User: The target is a bacterial ChsH2 C-terminal OB-fold domain-containing protein.

Target sequence: MNSAEREAWYRYQHEKYGIPVEHLRREFEEELSGKNPMDAPLEIPDKMEVVFKYSYGGQSRFFRELRENKTLYGAECPECGKVFCPPRSNCHTCYQPTQWKKLAGTGTIEACTVQHYTTSSFIKKVPFVCAYVKLDGTDSLLMTNMEVDDVAGVKVGTKVKAVYRELRLGAITDVYFKPLD

Starting minibinder: SEKAELEKMIKKFEKGLLKEARKFQASGDYSQEKKQETMQKMMKMLEDLMKKIMKEFGLKNEKELEKFQKKYPGKFGHLLQYEIMIMQYYNN

Predicted starting complex, target first:
Amino acid sequence: MNSAEREAWYRYQHEKYGIPVEHLRREFEEELSGKNPMDAPLEIPDKMEVVFKYSYGGQSRFFRELRENKTLYGAECPECGKVFCPPRSNCHTCYQPTQWKKLAGTGTIEACTVQHYTTSSFIKKVPFVCAYVKLDGTDSLLMTNMEVDDVAGVKVGTKVKAVYRELRLGAITDVYFKPLD
Amino acid sequence: SEKAELEKMIKKFEKGLLKEARKFQASGDYSQEKKQETMQKMMKMLEDLMKKIMKEFGLKNEKELEKFQKKYPGKFGHLLQYEIMIMQYYNN
């Protein structure tokens, strides 16, 4: 997304949701300045999609497998054995191309927060859980949302499983997580 | 039964969204105009769902709707994610 497209997106968000453009611009630049995606606010799925596309040279099997086959894939470094989800095309340590690895879709919450503010016109002040999930078999964290009624019962260490939406558009929002019983 | 009825309403909404997404794909028209049109239809469907919820459960104003939404944060969190998906995908 080029600079002009990004500015048009900011204006759209401002006009529709009342978010100050300077806040959107600041958050976007903090994301690009090398901040870990795990520190990013959960409100701009487009930034997550851009990151995934960039990691795969503009084509992402991760999103295709998620959309088409309701399956989460990670990327394994054949040299060091580290597994990345979100996937990376190259290992940042070994500089080797990664190989696709199917994941079980279970994991553990490593960080979470309860959000009460949204930009939605229809759904306001509803608490929901944003979580960083370490998927089983990986060495990285996936930022995601949880669908739970007992918001207070979700904490670091909670075991979770992936649940796949009926409507899947090739984005990280195609999947969400629920506590394992 | 309140939760069960809400769940039925949400499932119907989800099926409607899927139908609209399939119509968009079948059209073969991926222009920005067609994307915007589809997004507006889906957002209207979400708005209509909220009105149906208010009517079904006797919610008279936005304050009562907000209280009802807090009673079912999992269900309304799920709907919020659909709103984000729609805005992200079809608005670009």

All structures and binding effects here are computed predictions, not laboratory measurements.

Binder Tyr90 rests against target Leu169. Would Tyr90Phe disrupt binding?

Advisor: Yes, predicted binding weakens, and no reliable pose emerges. Only a hydroxyl is removed, so that group may matter, though the contacts don't show why. The starting design remains the parent, the best design so far, on which each candidate is built.

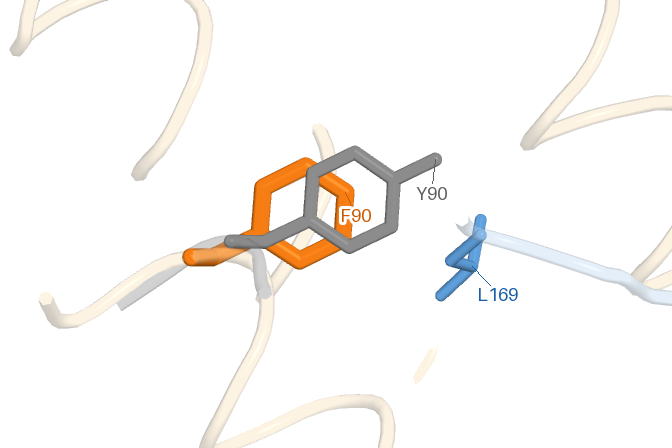
Tyr90Phe is shown with the old side chain gray, the new one orange and target Leu169 blue. Dashes in these pictures mark polar contacts in a single prediction; the description keeps to bonds found in a majority of the models.

User: Binder Lys70 touches target Lys125, while binder Gln88 has no steady partner. Is the binder improved by Lys70Met with Gln88Tyr?

Advisor: It appears not; predicted binding worsens. The pose is uncertain, and either replacement could be responsible.

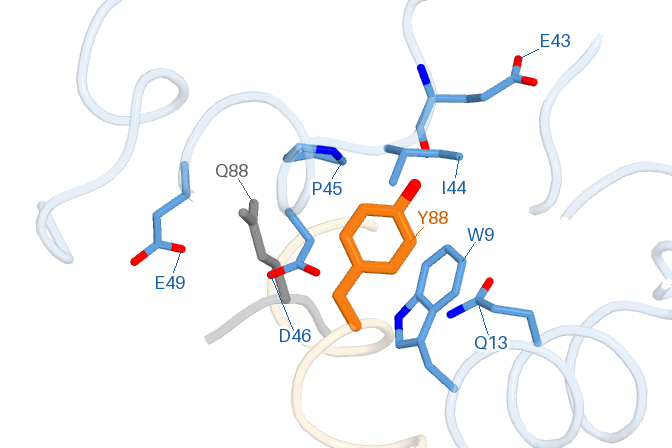
Gln88Tyr is shown with target residues including Trp9, Pro45 and Asp46.

User: Does Gln88Tyr alone push affinity up or down?

Advisor: Down, in the prediction, again without a dependable pose. Tyrosine is unfavorable even with binder Lys70 intact, though no lost contact explains it.

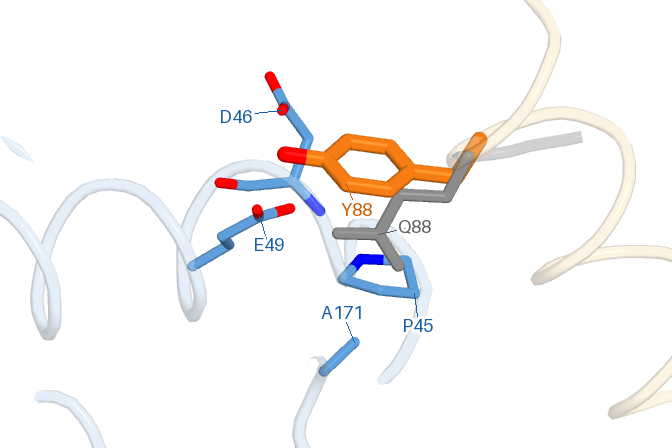
Gln88Tyr appears with target Pro45, Asp46, Glu49 and Ala171.

User: Binder Met87 makes no lasting target contact. Tell me whether Met87Trp binds better or worse than the parent.

Advisor: Worse, as modelled, with its placement unresolved. The bulky indole may be hard to accommodate in the fourth helix.

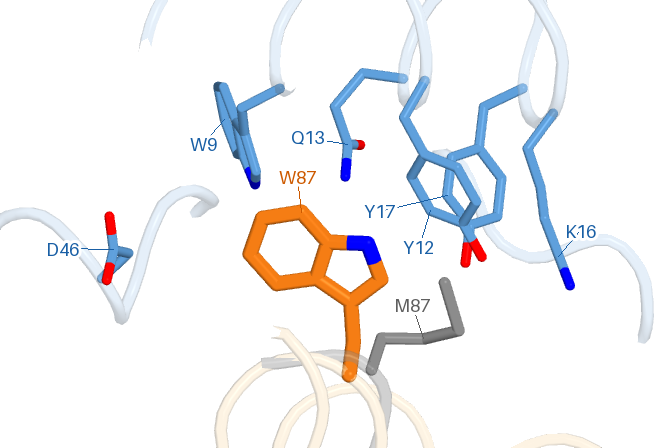
Met87Trp appears with target residues including Tyr12, Lys16 and Tyr17.

User: Binder Leu46 touches target Phe122, and binder Glu83 hydrogen-bonds to target Ser120. Would Leu46Lys with Glu83Ala disrupt binding?

Advisor: Yes, predicted binding suffers, and no clear pose remains. A charge beside the aromatic ring or the missing hydrogen bond could explain it.

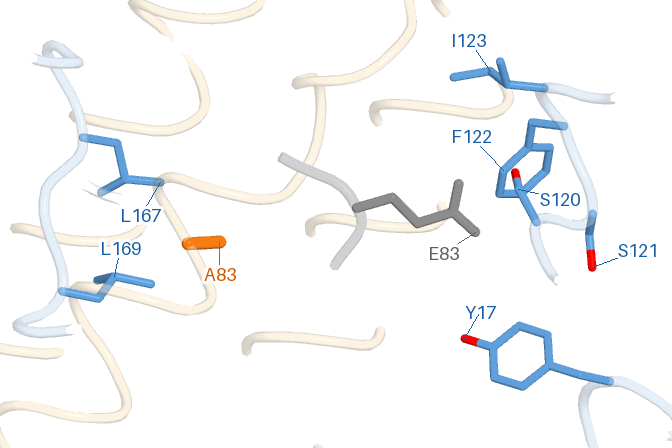
Glu83Ala is drawn with target residues including Ser120 and Phe122.

User: Binder Gly74 hydrogen-bonds through its backbone to target Val148 and Asp149; binder Tyr82 lies against target Arg165 and Leu167. Do Gly74Val and Tyr82Ser improve the binder?

Advisor: It appears not; computed binding worsens, with an uncertain pose. Valine may crowd the close backbone approach, while serine offers much less packing surface.

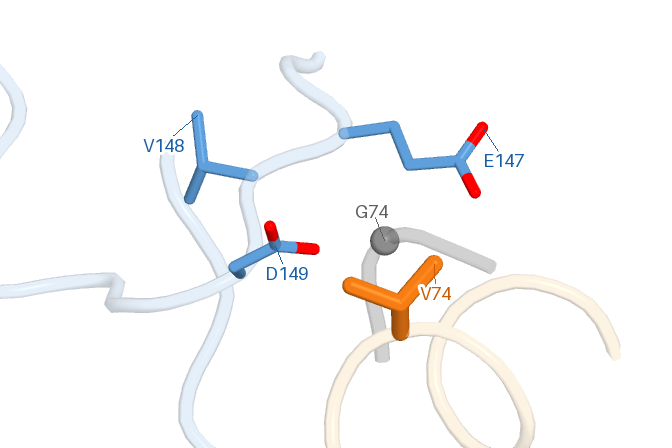
Gly74Val is drawn with target Glu147, Val148 and Asp149.

User: Binder Leu79, in the fourth helix, only grazes target Ile123. Does Leu79Tyr move affinity up or down?

Advisor: Down, by prediction, with no settled pose. The larger, more polar ring may fit poorly where leucine sits, but so faint a contact explains little.

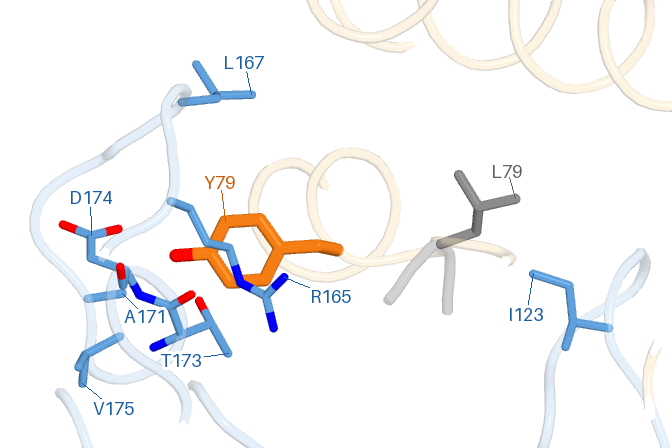
Leu79Tyr is shown with target residues including Ile123, Arg165 and Leu167.

User: Gly74Asn changes the binder glycine bonded to target Val148 and Asp149, and Asn91Glu a binder residue with no regular partner. Tell me whether the pair leaves binding better or worse.

Advisor: Worse, as computed, and the binder's position is unclear. Both candidates lacking Gly74 lose ground, suggesting little room for a side chain, but neither isolates that change.

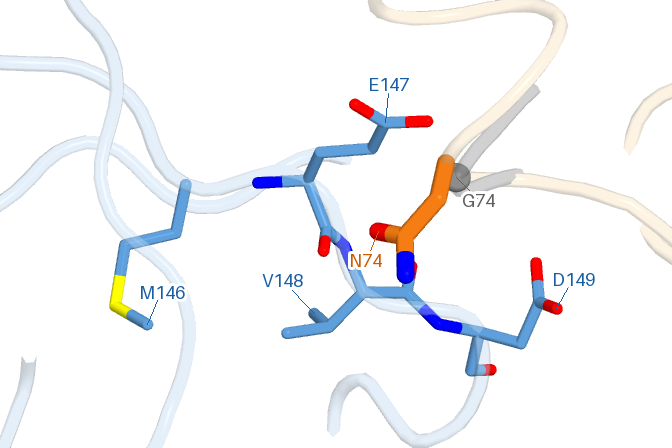
Gly74Asn appears with target Met146, Glu147, Val148 and Asp149.

User: Binder Leu18, in the first helix, just brushes target Glu166. Would Leu18Val disrupt binding?

Advisor: No, it greatly enhances predicted binding. Val18 settles against both Glu166 and Leu167 of the target. The shorter, branched side chain may let the helix sit more snugly against this loop while still offering a nonpolar surface. This candidate becomes the parent, so Val18 is carried forward.

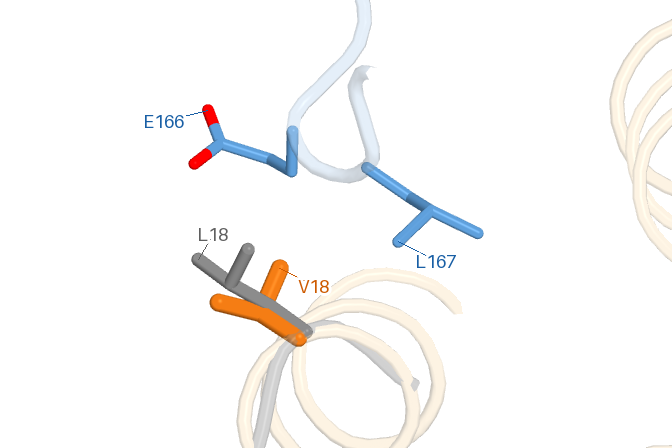
Leu18Val is drawn with target Glu166 and Leu167.

User: In this parent, binder Tyr82 lies against target Arg165 and Leu167 and hydrogen-bonds to the backbone of Glu166. Binder Glu83 still bonds to target Ser120. Is the binder improved by Tyr82Glu with Glu83Leu?

Advisor: It appears not; predicted binding worsens sharply, leaving no trustworthy pose. Glutamate probably cannot match the ring's broad packing, and leucine's side chain cannot hydrogen-bond to serine. The two effects can't be separated here.

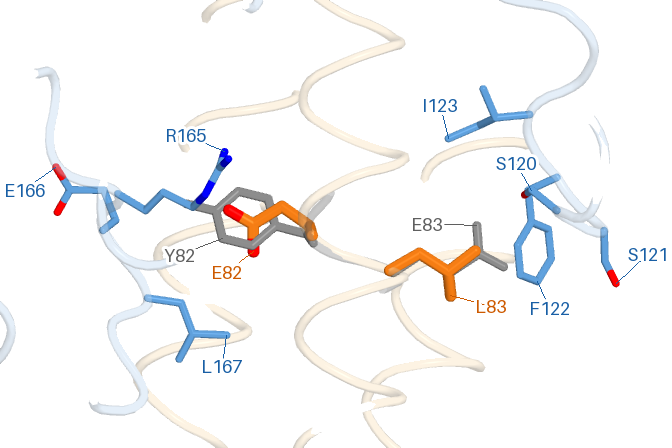
Tyr82Glu and Glu83Leu are shown with target residues including Ser120, Arg165, Glu166 and Leu167.

User: Binder Leu17 touches target Leu167, while Asn92, at the binder's end, has no persistent contact. I'd welcome your opinion on whether Leu17Phe with Asn92Ser pushes affinity up or down.

Advisor: Down, and steeply, in the prediction. No reliable arrangement emerges. Phenylalanine is the likelier cause, since added bulk could push the first helix off the target loop, but it isn't tested alone.

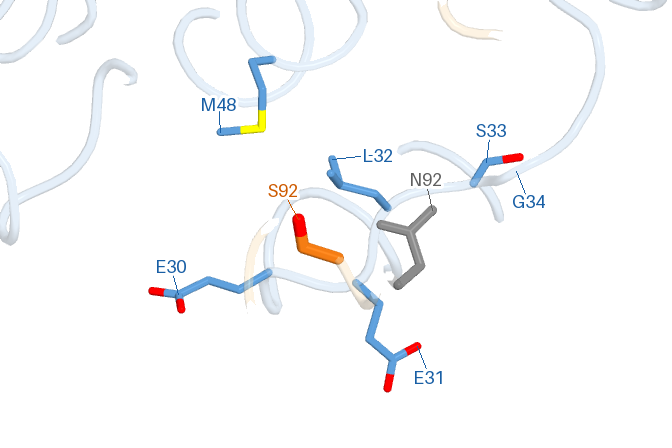
Asn92Ser appears with target residues including Glu31, Leu32 and Ser33.

User: Binder Ala21, in the first helix, scarcely reaches target Leu167, and binder Leu46, in the second, rests on target Phe122. Tell me whether Ala21His with Leu46Ile binds better or worse than the parent.

Advisor: Better, as modelled. His21 lies against target Leu167 and Leu169, and Ile46 keeps the contact with Phe122. The histidine ring's longer reach may explain the gain, although isoleucine could contribute too. Both replacements join Val18 in the new parent.

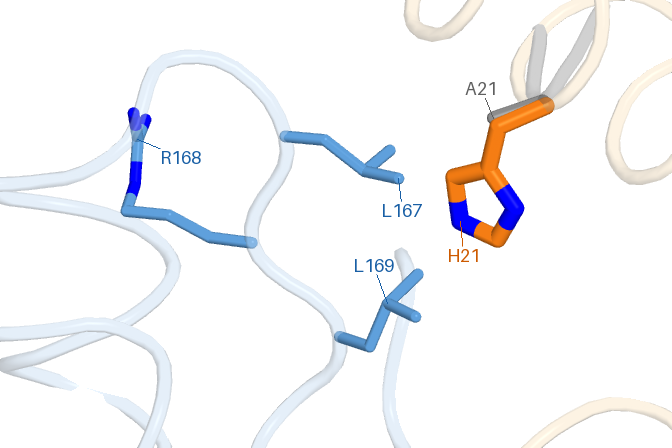
Ala21His is drawn with target Leu167, Arg168 and Leu169.

User: Binder His78 hydrogen-bonds to target Glu147 and Arg165 and touches Tyr176. Binder Leu80 nestles against target Tyr117 and Ile123. Would His78Lys with Leu80Glu disrupt binding?

Advisor: Yes, predicted binding is severely disrupted, and the pose is unresolved. Lysine's side chain can donate hydrogen bonds but, unlike histidine's, cannot readily accept one, and glutamate brings a charge to a hydrophobic patch. Either could account for the drop.

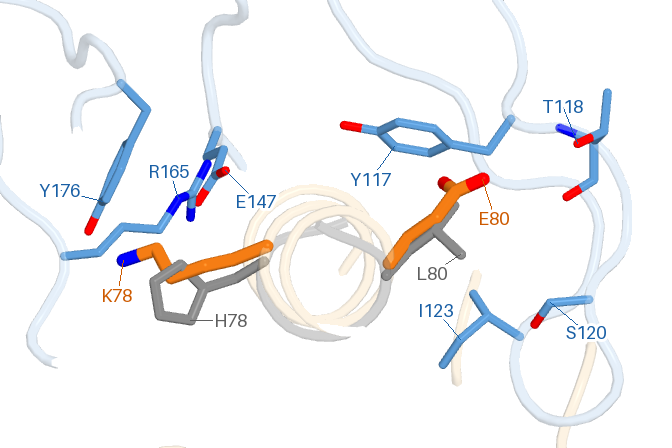
His78Lys and Leu80Glu are shown with target residues including Tyr117, Ile123, Glu147 and Arg165.

User: Is the binder improved by His78Asp alone, replacing that same link between target Glu147 and Arg165?

Advisor: It appears not; computed binding is far worse. Asp78 forms a salt bridge with target Arg165 and still touches Glu147, but loses the hydrogen bond to Glu147 and the contact with Tyr176. Elsewhere, binder Lys3 gains a salt bridge to target Asp149 and binder Met85 reaches target Leu167, while binder Gln69 leaves target Ile123 and binder Lys75 loses its backbone bond to Asp149. The new salt bridges probably cannot offset losing the ring and placing two acids side by side.

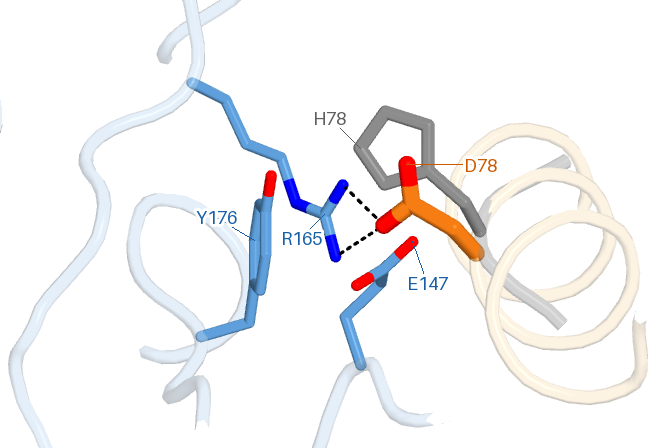
His78Asp appears with target Glu147, Arg165 and Tyr176.

User: Binder Lys35, in the second helix, has no consistent contact with the target. Does Lys35Phe send affinity up or down?

Advisor: Down by a wide margin, as predicted, with no dependable pose. The contacts don't explain this. Trading a charge for an aromatic ring might disturb the binder's own structure.

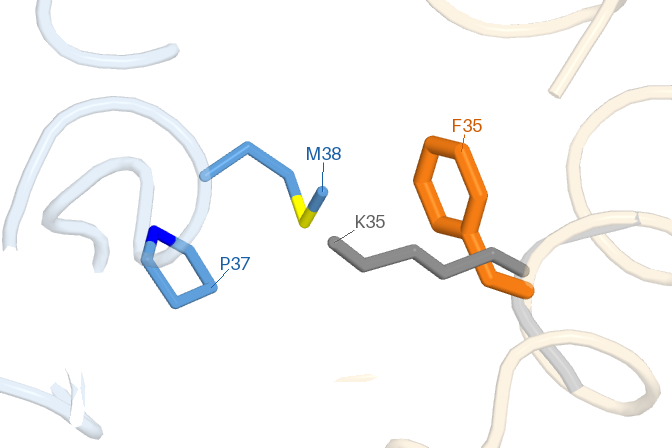
Lys35Phe is drawn with target Pro37 and Met38.

User: Binder His21 touches target Leu167 and Leu169, and binder Leu80 meets target Tyr117 and Ile123. Tell me whether His21Ala with Leu80Glu leaves binding better or worse.

Advisor: Much worse, in the prediction, and the placement is uncertain. Alanine presumably gives up the ring's packing. Both candidates carrying Glu80 fare badly, which suggests that charge suits this patch poorly, but each also has a second replacement.

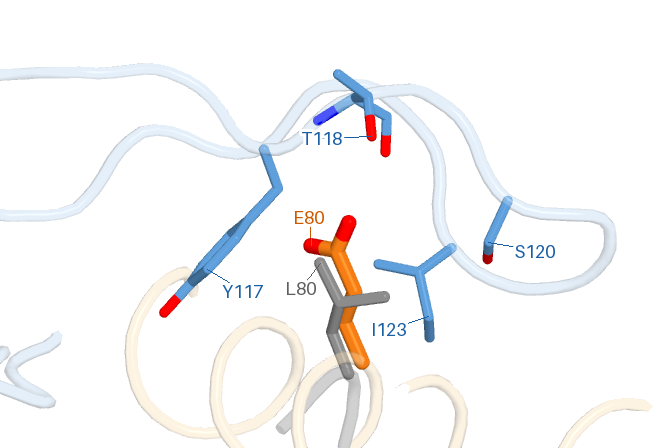
Leu80Glu is shown with target Tyr117, Thr118, Ser120 and Ile123.

User: Which candidate ranks highest overall?

Advisor: The one carrying Leu18Val, Ala21His and Leu46Ile. It is predicted to bind far better than the starting design, with a confidently modelled interface.

Its sequence: SEKAELEKMIKKFEKGLVKEHRKFQASGDYSQEKKQETMQKMMKMIEDLMKKIMKEFGLKNEKELEKFQKKYPGKFGHLLQYEIMIMQYYNN

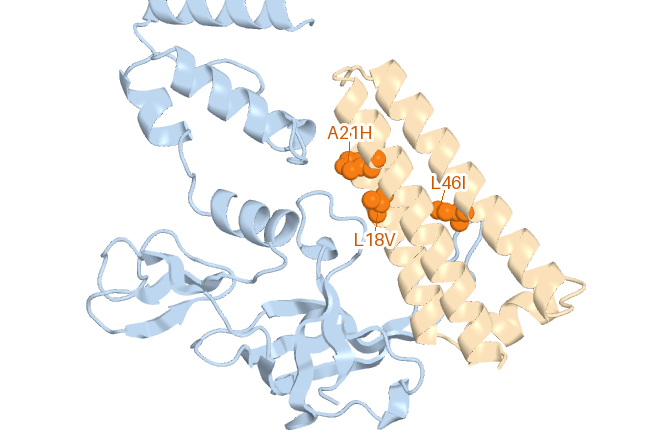
The whole complex is shown with the target pale blue, the binder pale orange, and binder Val18, His21 and Ile46 as orange spheres.

User: What does this target want from a binder?

Advisor: The predictions favor close packing on two target loops, with polar contacts between them. Along the target loop from Arg165 to Leu169, they favor modest aliphatic side chains at binder positions 17 and 18, with valine at 18 the one gain traced to a single replacement. Binder His21, Tyr82, Met85 and Tyr89 add rings and nonpolar surface there. On the other loop, target Tyr117, Phe122 and Ile123 are met by the binder's hydrophobic Ile46, Met50 and Leu80, while binder Glu83 hydrogen-bonds to target Ser120.

Between the loops, the predictions favor histidine at binder position 78, bonding to both target Glu147 and Arg165, and probably glycine at 74, whose backbone pairs with target Val148.

They disfavor aspartate at binder position 78, phenylalanine in place of Tyr90, and the aromatic replacements at 35, 79, 87 and 88, even though those four positions make little or no target contact. Less certainly, since the evidence comes from paired replacements, they disfavor charge at 46 or 80, extra bulk at 17, and losing Tyr82 or Glu83.